Side-chain recognition between a nanobody and a DUF2693 domain-containing protein

Target, a DUF2693 domain-containing protein: MAIENRNQLSEIMNLAWQMVKRNGYTMSEALKVAWTNIKLLALLQKKIVEFYFKKTDGTLRQAFGTLKEGLIGEVKGTGRNLNDNLQVYWDTEKEEYRCFKKCNLVRFSK

Starting nanobody, numbered sequentially along the chain: QWQLVESGGGLVQAGGSLRLSCTASGFLIIVYSMGWYRQTAGNEREWVAAINYFGSTDYADSVKGRFTISRDNAKNTVYLQMNSLKPEDTAVYYCAASRGIFISEGHNMKYWGQGTPVTVSS

A model of the two together, with the target as the first chain:
């Protein structure tokens, strides 16, 4: 058995439990969203990714973002509102760092 | 123009406590895994603690239960709370950052601080 697979599963379980406790998800729903977050994060390290998340008003927001070195810009301002519940990304259309709540991630294109 | 700057080192009596800080500029720590390492003269750097991209932590066996790594993403700062210090904890402590997503000891760290010395007297 690969120990790294168990570490990945541990992180997915932790993220899913936070969604159950804080966002009212069933465990099944939370696991699906948590896996989507982990897969998106891995792709963001390699390239620009098209992805979708729910806004506060319930509408779907499309984004094109990356975390790949060489494609991300300079940090401007402070990280005052940043916390572990947020996924940070470099928005290639707006040319700035933006974030979304991990619980609100819907899907991404490979 | 990246930089990691450690602070909080010094001289402390055995059994005492210190809190080390590591502030990053030029990049956001929330998108990196962060770690603490230490080094004594004539030895290789030794991994001490890590906090991964997700906020999950891991520790070297020699410090488990005594040291706590944490981060404040708003201040772009990583901390190492060192309690119940022993003379063998005497070392120069380095902050480091990695692109790795999961906790990994001894992984390829890309960014390194200049170090902060800690001396624990008996």
């Amino acid at each position: 058995m690969a120990i790294e697979n168990r570490n990945q599963l541990s992180e997915i379980m932790n993220l899913a439990w936070q969604m159950v406790k804080r966002n009212g998800y069933t465990m099944s729903e939370a696991l699906k969203v948590a896996w989507t977050n982990i897969k998106l994060l891995a792709l963001l390290q390699k390239k620009i990714v098209e992805f979708y998340f729910k806004k506060t008003d319930g509408t779907l927001r499309q984004a094109f973002g990356t975390l790949k070195e060489g494609l991300i810009g300079e940090v401007k301002g402070t990280g005052r509102n940043l916390n572990d519940n947020l996924q940070v990304y470099w928005d290639t259309e707006k040319e700035e760092y933006r974030c979304f709540k991990k619980c609100n991630l819907v899907r991404f294109s490979k | 123009q990246w930089q990691l700057v450690e602070s909080g080192g010094g001289l402390v009596q055995a059994g005492g406590s210190l809190r080390l800080s590591c502030t990053a500029s030029g990049f956001l720590i929330i998108v990196y895994s962060m770690g603490w390492y230490r080094q004594t003269a004539g030895n290789e750097r030794e991994w001490v603690a890590a906090i991964n991209y997700f906020g999950s932590t891991d520790y070297a066996d020699s410090v488990k239960g005594r040291f706590t790594i944490s981060r404040d993403n708003a201040k772009n700062t990583v901390y190492l709370q060192m309690n119940s210090l022993k003379p063998e904890d005497t070392a120069v402590y380095y902050c480091a950052a990695s692109r790795g997503i999961f906790i990994s000891e001894g992984h390829n760290m890309k960014y390194w601080g200049q170090g902060t010395p800690v001396t624990v007297s008996s």

All structures and binding effects described here are computed, not measured.

Round 1. Val31Asn alters a residue in the binder's CDR1 loop that rests against target Leu67 and Val88. Predicted binding is much weaker than for the starting design, which remains the current lead. No reliable pose emerges, but a polar amide probably sheds water at a cost that these hydrocarbon neighbors cannot repay.

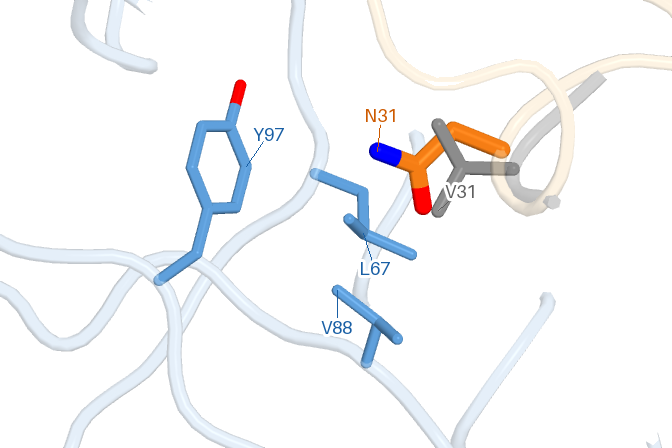
Val31Asn overlaid on the earlier pose, with the old side chain gray, the new one orange, and target Leu67, Val88 and Tyr97 blue. Throughout, dashed lines are the polar contacts of just the one model drawn; a bond that most other predictions lack is treated as absent in the text.

Round 2. Asn52Ser and Phe54Pro change CDR2, where Asn52 hydrogen-bonds to target Glu11 and Phe54 lies against target Glu11, Ile38 and Leu41. The calculation disfavors the pair. The new contacts are uncertain; proline may remove aromatic packing and distort the loop, though neither swap is tested alone.

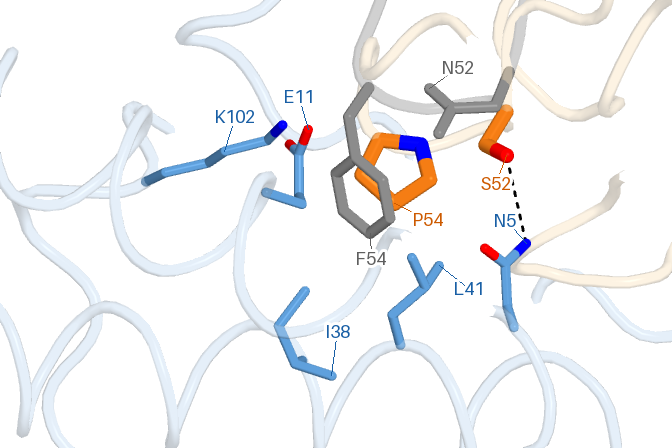
Phe54Pro and Asn52Ser near target Glu11, Ile38 and Leu41.

Round 3. Phe54Tyr adds a hydroxyl to that same packing ring, while Tyr111Phe removes one from a CDR3 residue hydrogen-bonded to target Glu69. Predicted binding is reduced. Without a dependable pose, a buried hydroxyl and a lost hydrogen bond are both plausible causes.

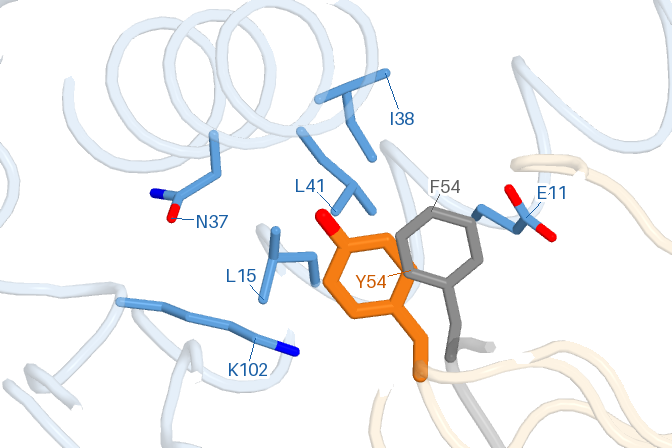
Phe54Tyr among target Glu11, Leu15, Ile38 and Leu41.

Round 4. Ile30Met replaces a CDR1 contact with target Leu82 and Asn83, and Phe102Pro replaces a CDR3 ring lying on target Gln8, Glu11 and Ile38. The result is a large predicted loss. The binder cannot be placed with confidence. Stripping a ring from the target's helices seems costly, but methionine may contribute.

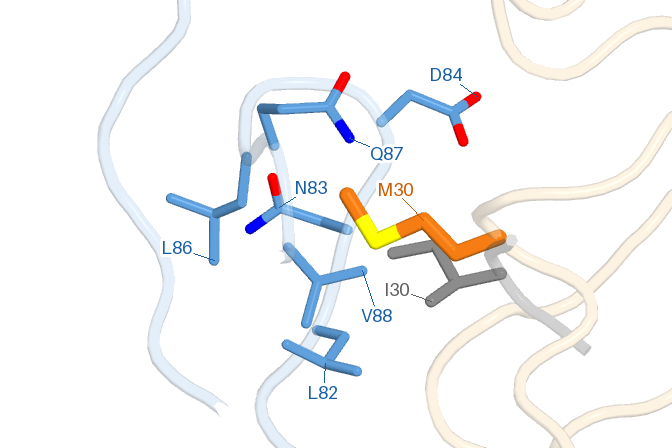
Ile30Met beside target Leu82, Asn83 and Val88.

Round 5. Tyr32Asp changes a CDR1 residue that only grazes target Glu69, and Phe54Asp changes the ring against target Glu11, Ile38 and Leu41. Together they are predicted to destabilize the complex greatly. The geometry is unresolved, but each new carboxylate would sit near a glutamate, suggesting repulsion on top of lost packing.

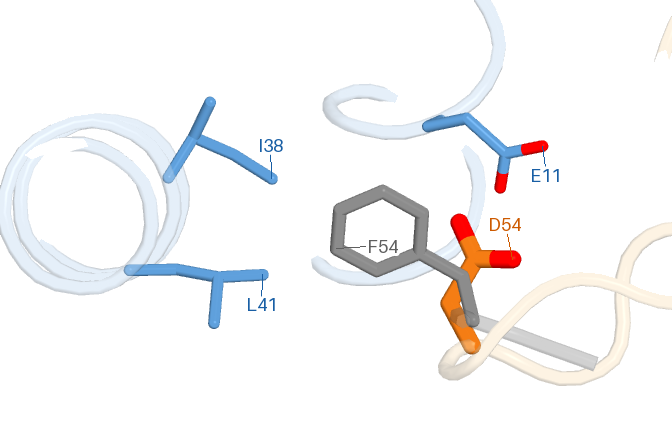
Phe54Asp overlaid on the earlier pose, with target Glu11, Ile38 and Leu41.

Round 6. Val31Glu replaces the valine on target Leu67 and Val88, while Ile103Phe enlarges a CDR3 residue that brushes target Asn7. Predicted binding is far weaker, and no trustworthy pose results. Charge on a nonpolar patch is a likely cause, in keeping with round 1, although the phenylalanine's share is unknown.

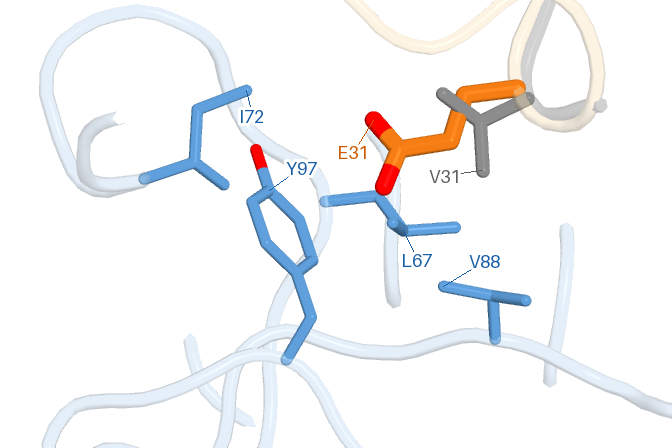
Val31Glu overlaid on the earlier pose, with target Leu67, Ile72, Val88 and Tyr97.

Round 7. Arg99Lys exchanges basic residues in CDR3, where arginine lies against target Glu69 and forms a salt bridge with it. Predicted binding is essentially unchanged, and the current lead keeps arginine. Lysine retains the packing without the bridge, which suggests that this particular ion pair adds little.

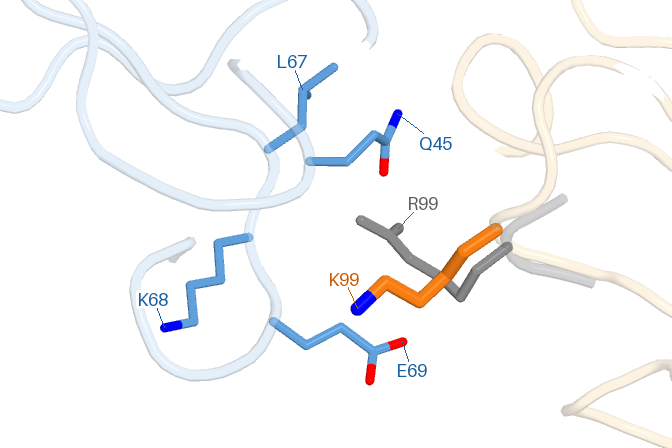
Arg99Lys near target Gln45, Lys68 and Glu69.

Round 8. Val31Gln puts a longer side chain where valine meets target Leu67 and Val88. The swap is strongly disfavored by the calculation. Its contacts cannot be assigned, but extra reach apparently does not make an amide acceptable on this nonpolar surface.

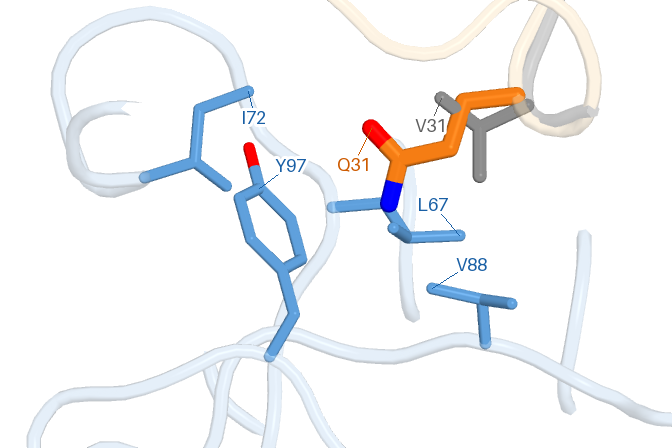
Val31Gln overlaid on the earlier pose, with target Leu67, Ile72, Val88 and Tyr97.

Round 9. Asn52Asp converts the amide bonded to target Glu11 into a carboxylate. Predicted binding is sharply reduced, with no credible pose. Because the shape hardly changes, the likely cause is a hydrogen-bond donor giving way to a charge that repels the glutamate.

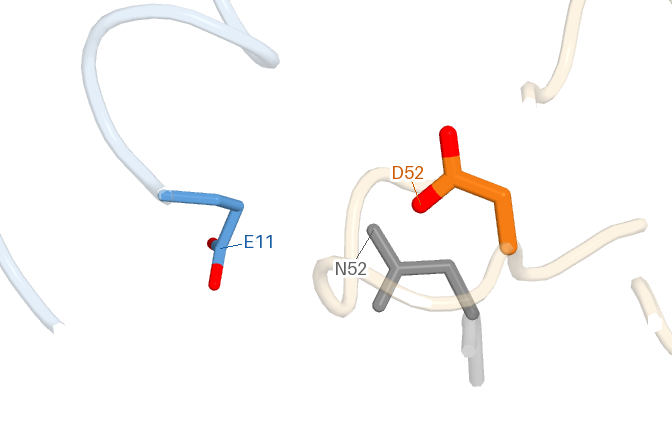
Asn52Asp beside target Glu11.

Round 10. Tyr53His shrinks a CDR2 ring that contacts target Leu41 and Gln87 and hydrogen-bonds to the latter. Predicted binding is much stronger, and this variant becomes the current lead. His53 still touches Leu41 and gains a backbone hydrogen bond with target Lys102. Binder Phe54 trades target Glu11 for Leu15 and Lys102, binder Arg99 reaches target Gln45, and binder Ser56 loses its bond to Glu11. The smaller ring may let the loop settle more snugly against the helices.

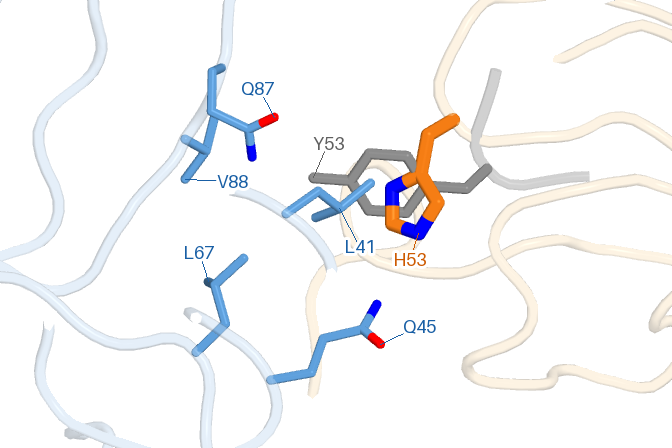
Tyr53His near target Leu41, Gln45 and Gln87.

Round 11. Val31Asn is now made alongside His53, with valine still resting on target Leu67 and Val88. A large predicted loss follows, and valine stays. The pose is again uncertain, but the apparent need for a nonpolar residue here survives the change in CDR2.

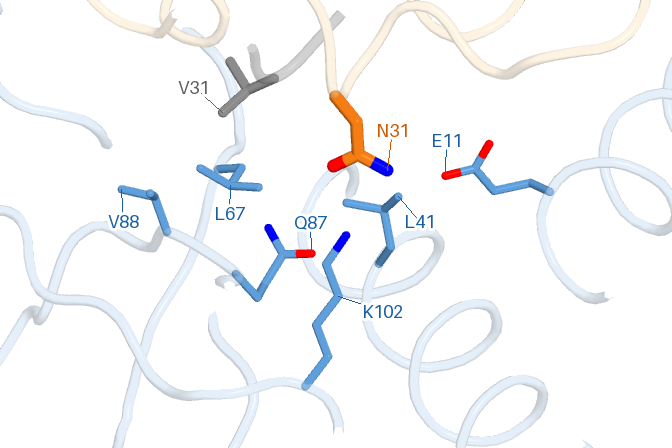
Val31Asn with target Leu41, Leu67 and Val88.

Round 12. Tyr32Arg and Asn52Ser replace residues that, in the current lead, hydrogen-bond to target Glu69 and Glu11, respectively. Predicted binding is improved, and both swaps are carried forward. Arg32 forms a salt bridge with Glu69 and lies against target Gln45, hydrogen-bonding to it, while Ser52 preserves the bond to Glu11. Binder Leu28 gains target Thr78 and takes over Val88 from binder Ile30 and Val31; Val31 gains target Leu41, and His53 loses its backbone bond. Charge pairing plausibly helps, but the credit belongs to the two swaps jointly.

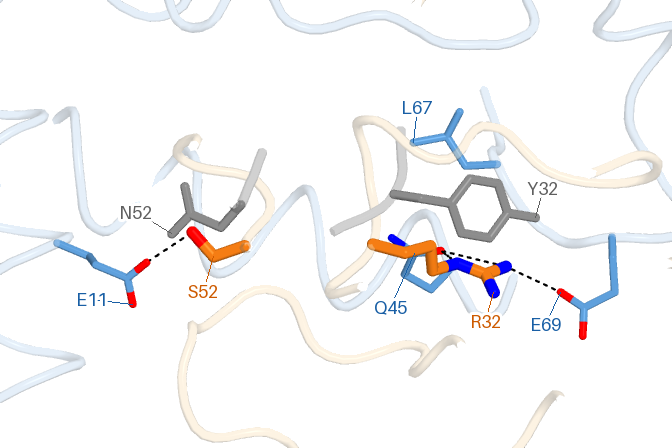
Tyr32Arg and Asn52Ser with target Glu11, Gln45 and Glu69.

Round 13. His53Tyr restores tyrosine where histidine touches target Leu41 and hydrogen-bonds to Lys102, and Ser104Tyr enlarges a CDR3 residue on target Glu4. The calculation heavily disfavors the combination. Tyr53 keeps Leu41 and bonds to target Gln87 and Lys102, while Tyr104 spreads over target Ile3, Glu4 and Asn7. However, binder Arg32, Ser56 and Ile103 lose packing, so the added bulk may unseat other parts of the interface. Round 10 casts suspicion on Tyr53 without clearing Tyr104.

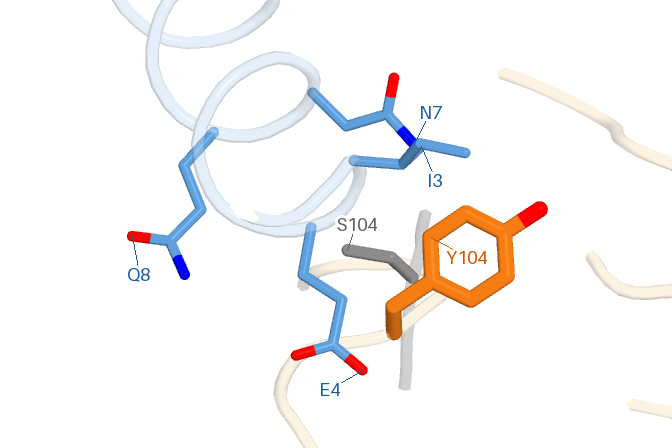
Ser104Tyr beside target Ile3, Glu4, Asn7 and Gln8.

Round 14. His53Leu replaces the ring at target Leu41 and Lys102, and Ile101Val shortens a CDR3 side chain on target Ile38 and Leu41. Predicted binding is greatly reduced. No firm pose is available, though a lost hydrogen bond and thinner hydrophobic packing could each matter.

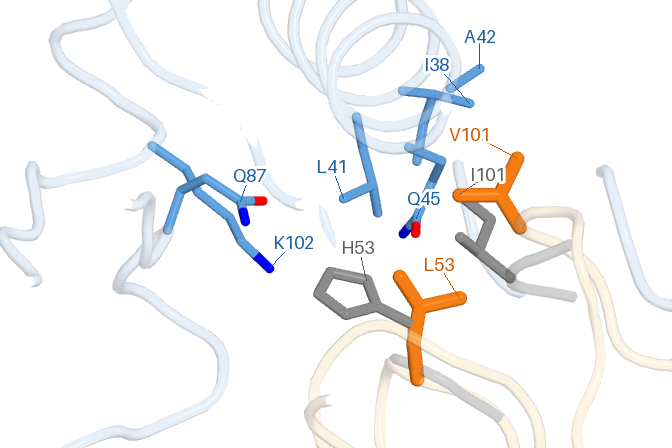
Ile101Val and His53Leu near target Ile38, Leu41 and Lys102.

Round 15. Ser104Lys places a positive charge where serine touches target Glu4. The swap is predicted to destabilize the complex severely. The binder's placement is unclear, and the known contacts do not explain the result, since opposite charges should attract. Space may simply be limited.

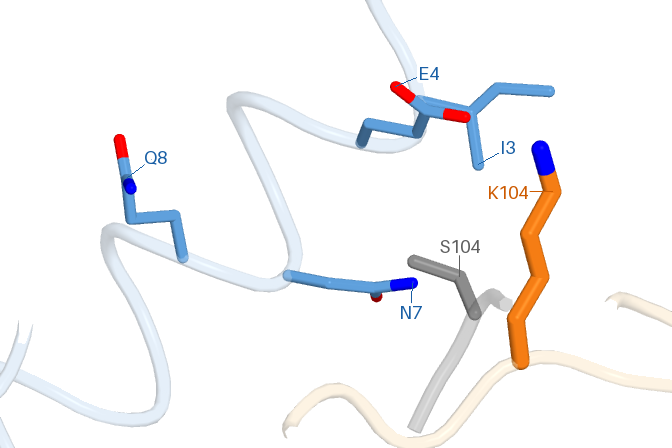
Ser104Lys beside target Ile3, Glu4, Asn7 and Gln8.

Round 16. Leu28Gln and Arg32Thr both alter CDR1: leucine nestles among target Val75, Thr78, Val88 and Tyr97, and arginine engages target Gln45 and Glu69. The predicted loss is large, with no settled pose. Glutamine probably suits the largely nonpolar patch poorly, and threonine cannot form a salt bridge, but their effects are not separated.

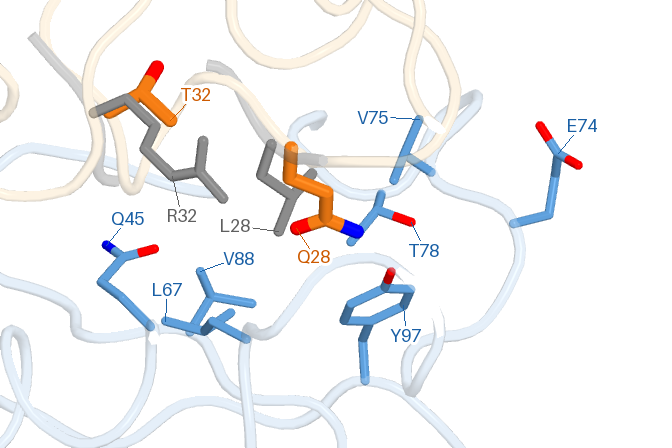
Leu28Gln and Arg32Thr overlaid on the earlier pose, with target Gln45, Val75, Thr78, Val88 and Tyr97.

Round 17. Phe54Tyr modifies the ring now lying on target Glu11, Leu15 and Ile38, together with Ser104Lys at target Glu4. Predicted binding is much weaker, and the new contacts are undetermined. Lysine alone brings a large loss in round 15, so little can be inferred about the tyrosine.

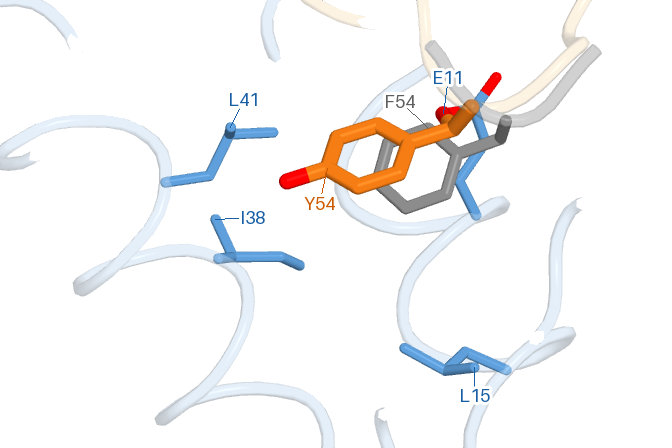
Phe54Tyr among target Glu11, Leu15, Ile38 and Leu41.

Round 18. Phe54His and Ser104Tyr change the same sites, the ring on target Glu11, Leu15 and Ile38 and the serine on Glu4. This pair is strongly disfavored by the calculation and yields no reliable geometry. Histidine may be too polar for its patch, tyrosine too bulky, or both.

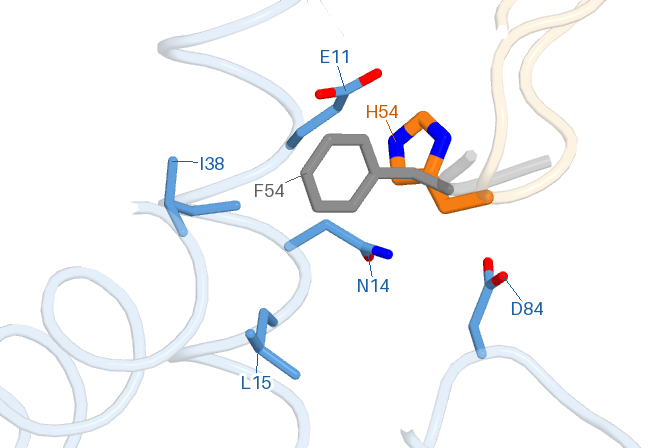
Phe54His near target Glu11, Leu15 and Ile38.

Round 19. His53Ile puts a branched hydrocarbon where histidine contacts target Leu41 and bonds to Lys102. Predicted binding is far weaker, so the current lead stands. Ile53 makes only glancing contact with target Leu41 and Asp84, and binder Arg32 and Ile103 lose packing against target Gln45 and Asn7, respectively. The site seems to prefer a compact, flat, polar ring.

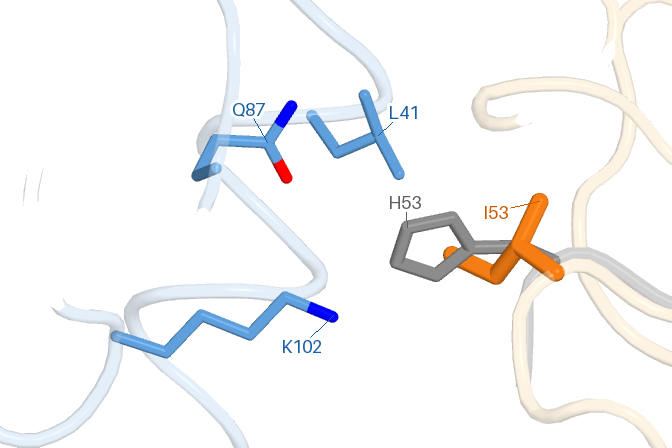
His53Ile with target Leu41, Gln87 and Lys102.

The best design overall comes from round 12. It carries Tyr32Arg, Asn52Ser and Tyr53His, and its predicted binding is much stronger than that of the starting nanobody, with a confidently modelled interface.

Final nanobody: QWQLVESGGGLVQAGGSLRLSCTASGFLIIVRSMGWYRQTAGNEREWVAAISHFGSTDYADSVKGRFTISRDNAKNTVYLQMNSLKPEDTAVYYCAASRGIFISEGHNMKYWGQGTPVTVSS

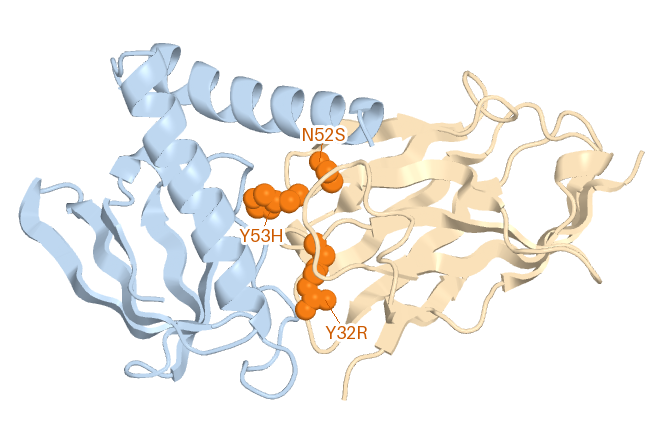
The whole final complex, with the target pale blue, the binder pale orange, and the changed side chains Arg32, Ser52 and His53 as orange spheres.

For this target, the predictions favor nonpolar packing bordered by partners for its acidic residues. Binder Leu28 and Val31 cover the surface around target Leu67, Val75, Val88 and Tyr97, while binder Phe54, Ile101 and Phe102 gather around target Ile38. The evidence is firmest for Val31, since the others change only in pairs. At binder position 53, histidine is preferred to tyrosine or isoleucine.

Target Glu11 appears best served by a neutral hydrogen-bond donor at binder position 52. Target Glu69 is met by binder Arg32, Arg99 and Tyr111, with lysine tolerated at 99. The predictions argue for keeping position 104 small, and for avoiding polar residues at 31, acids facing either glutamate and, more tentatively, any replacement of the phenylalanines at 54 and 102.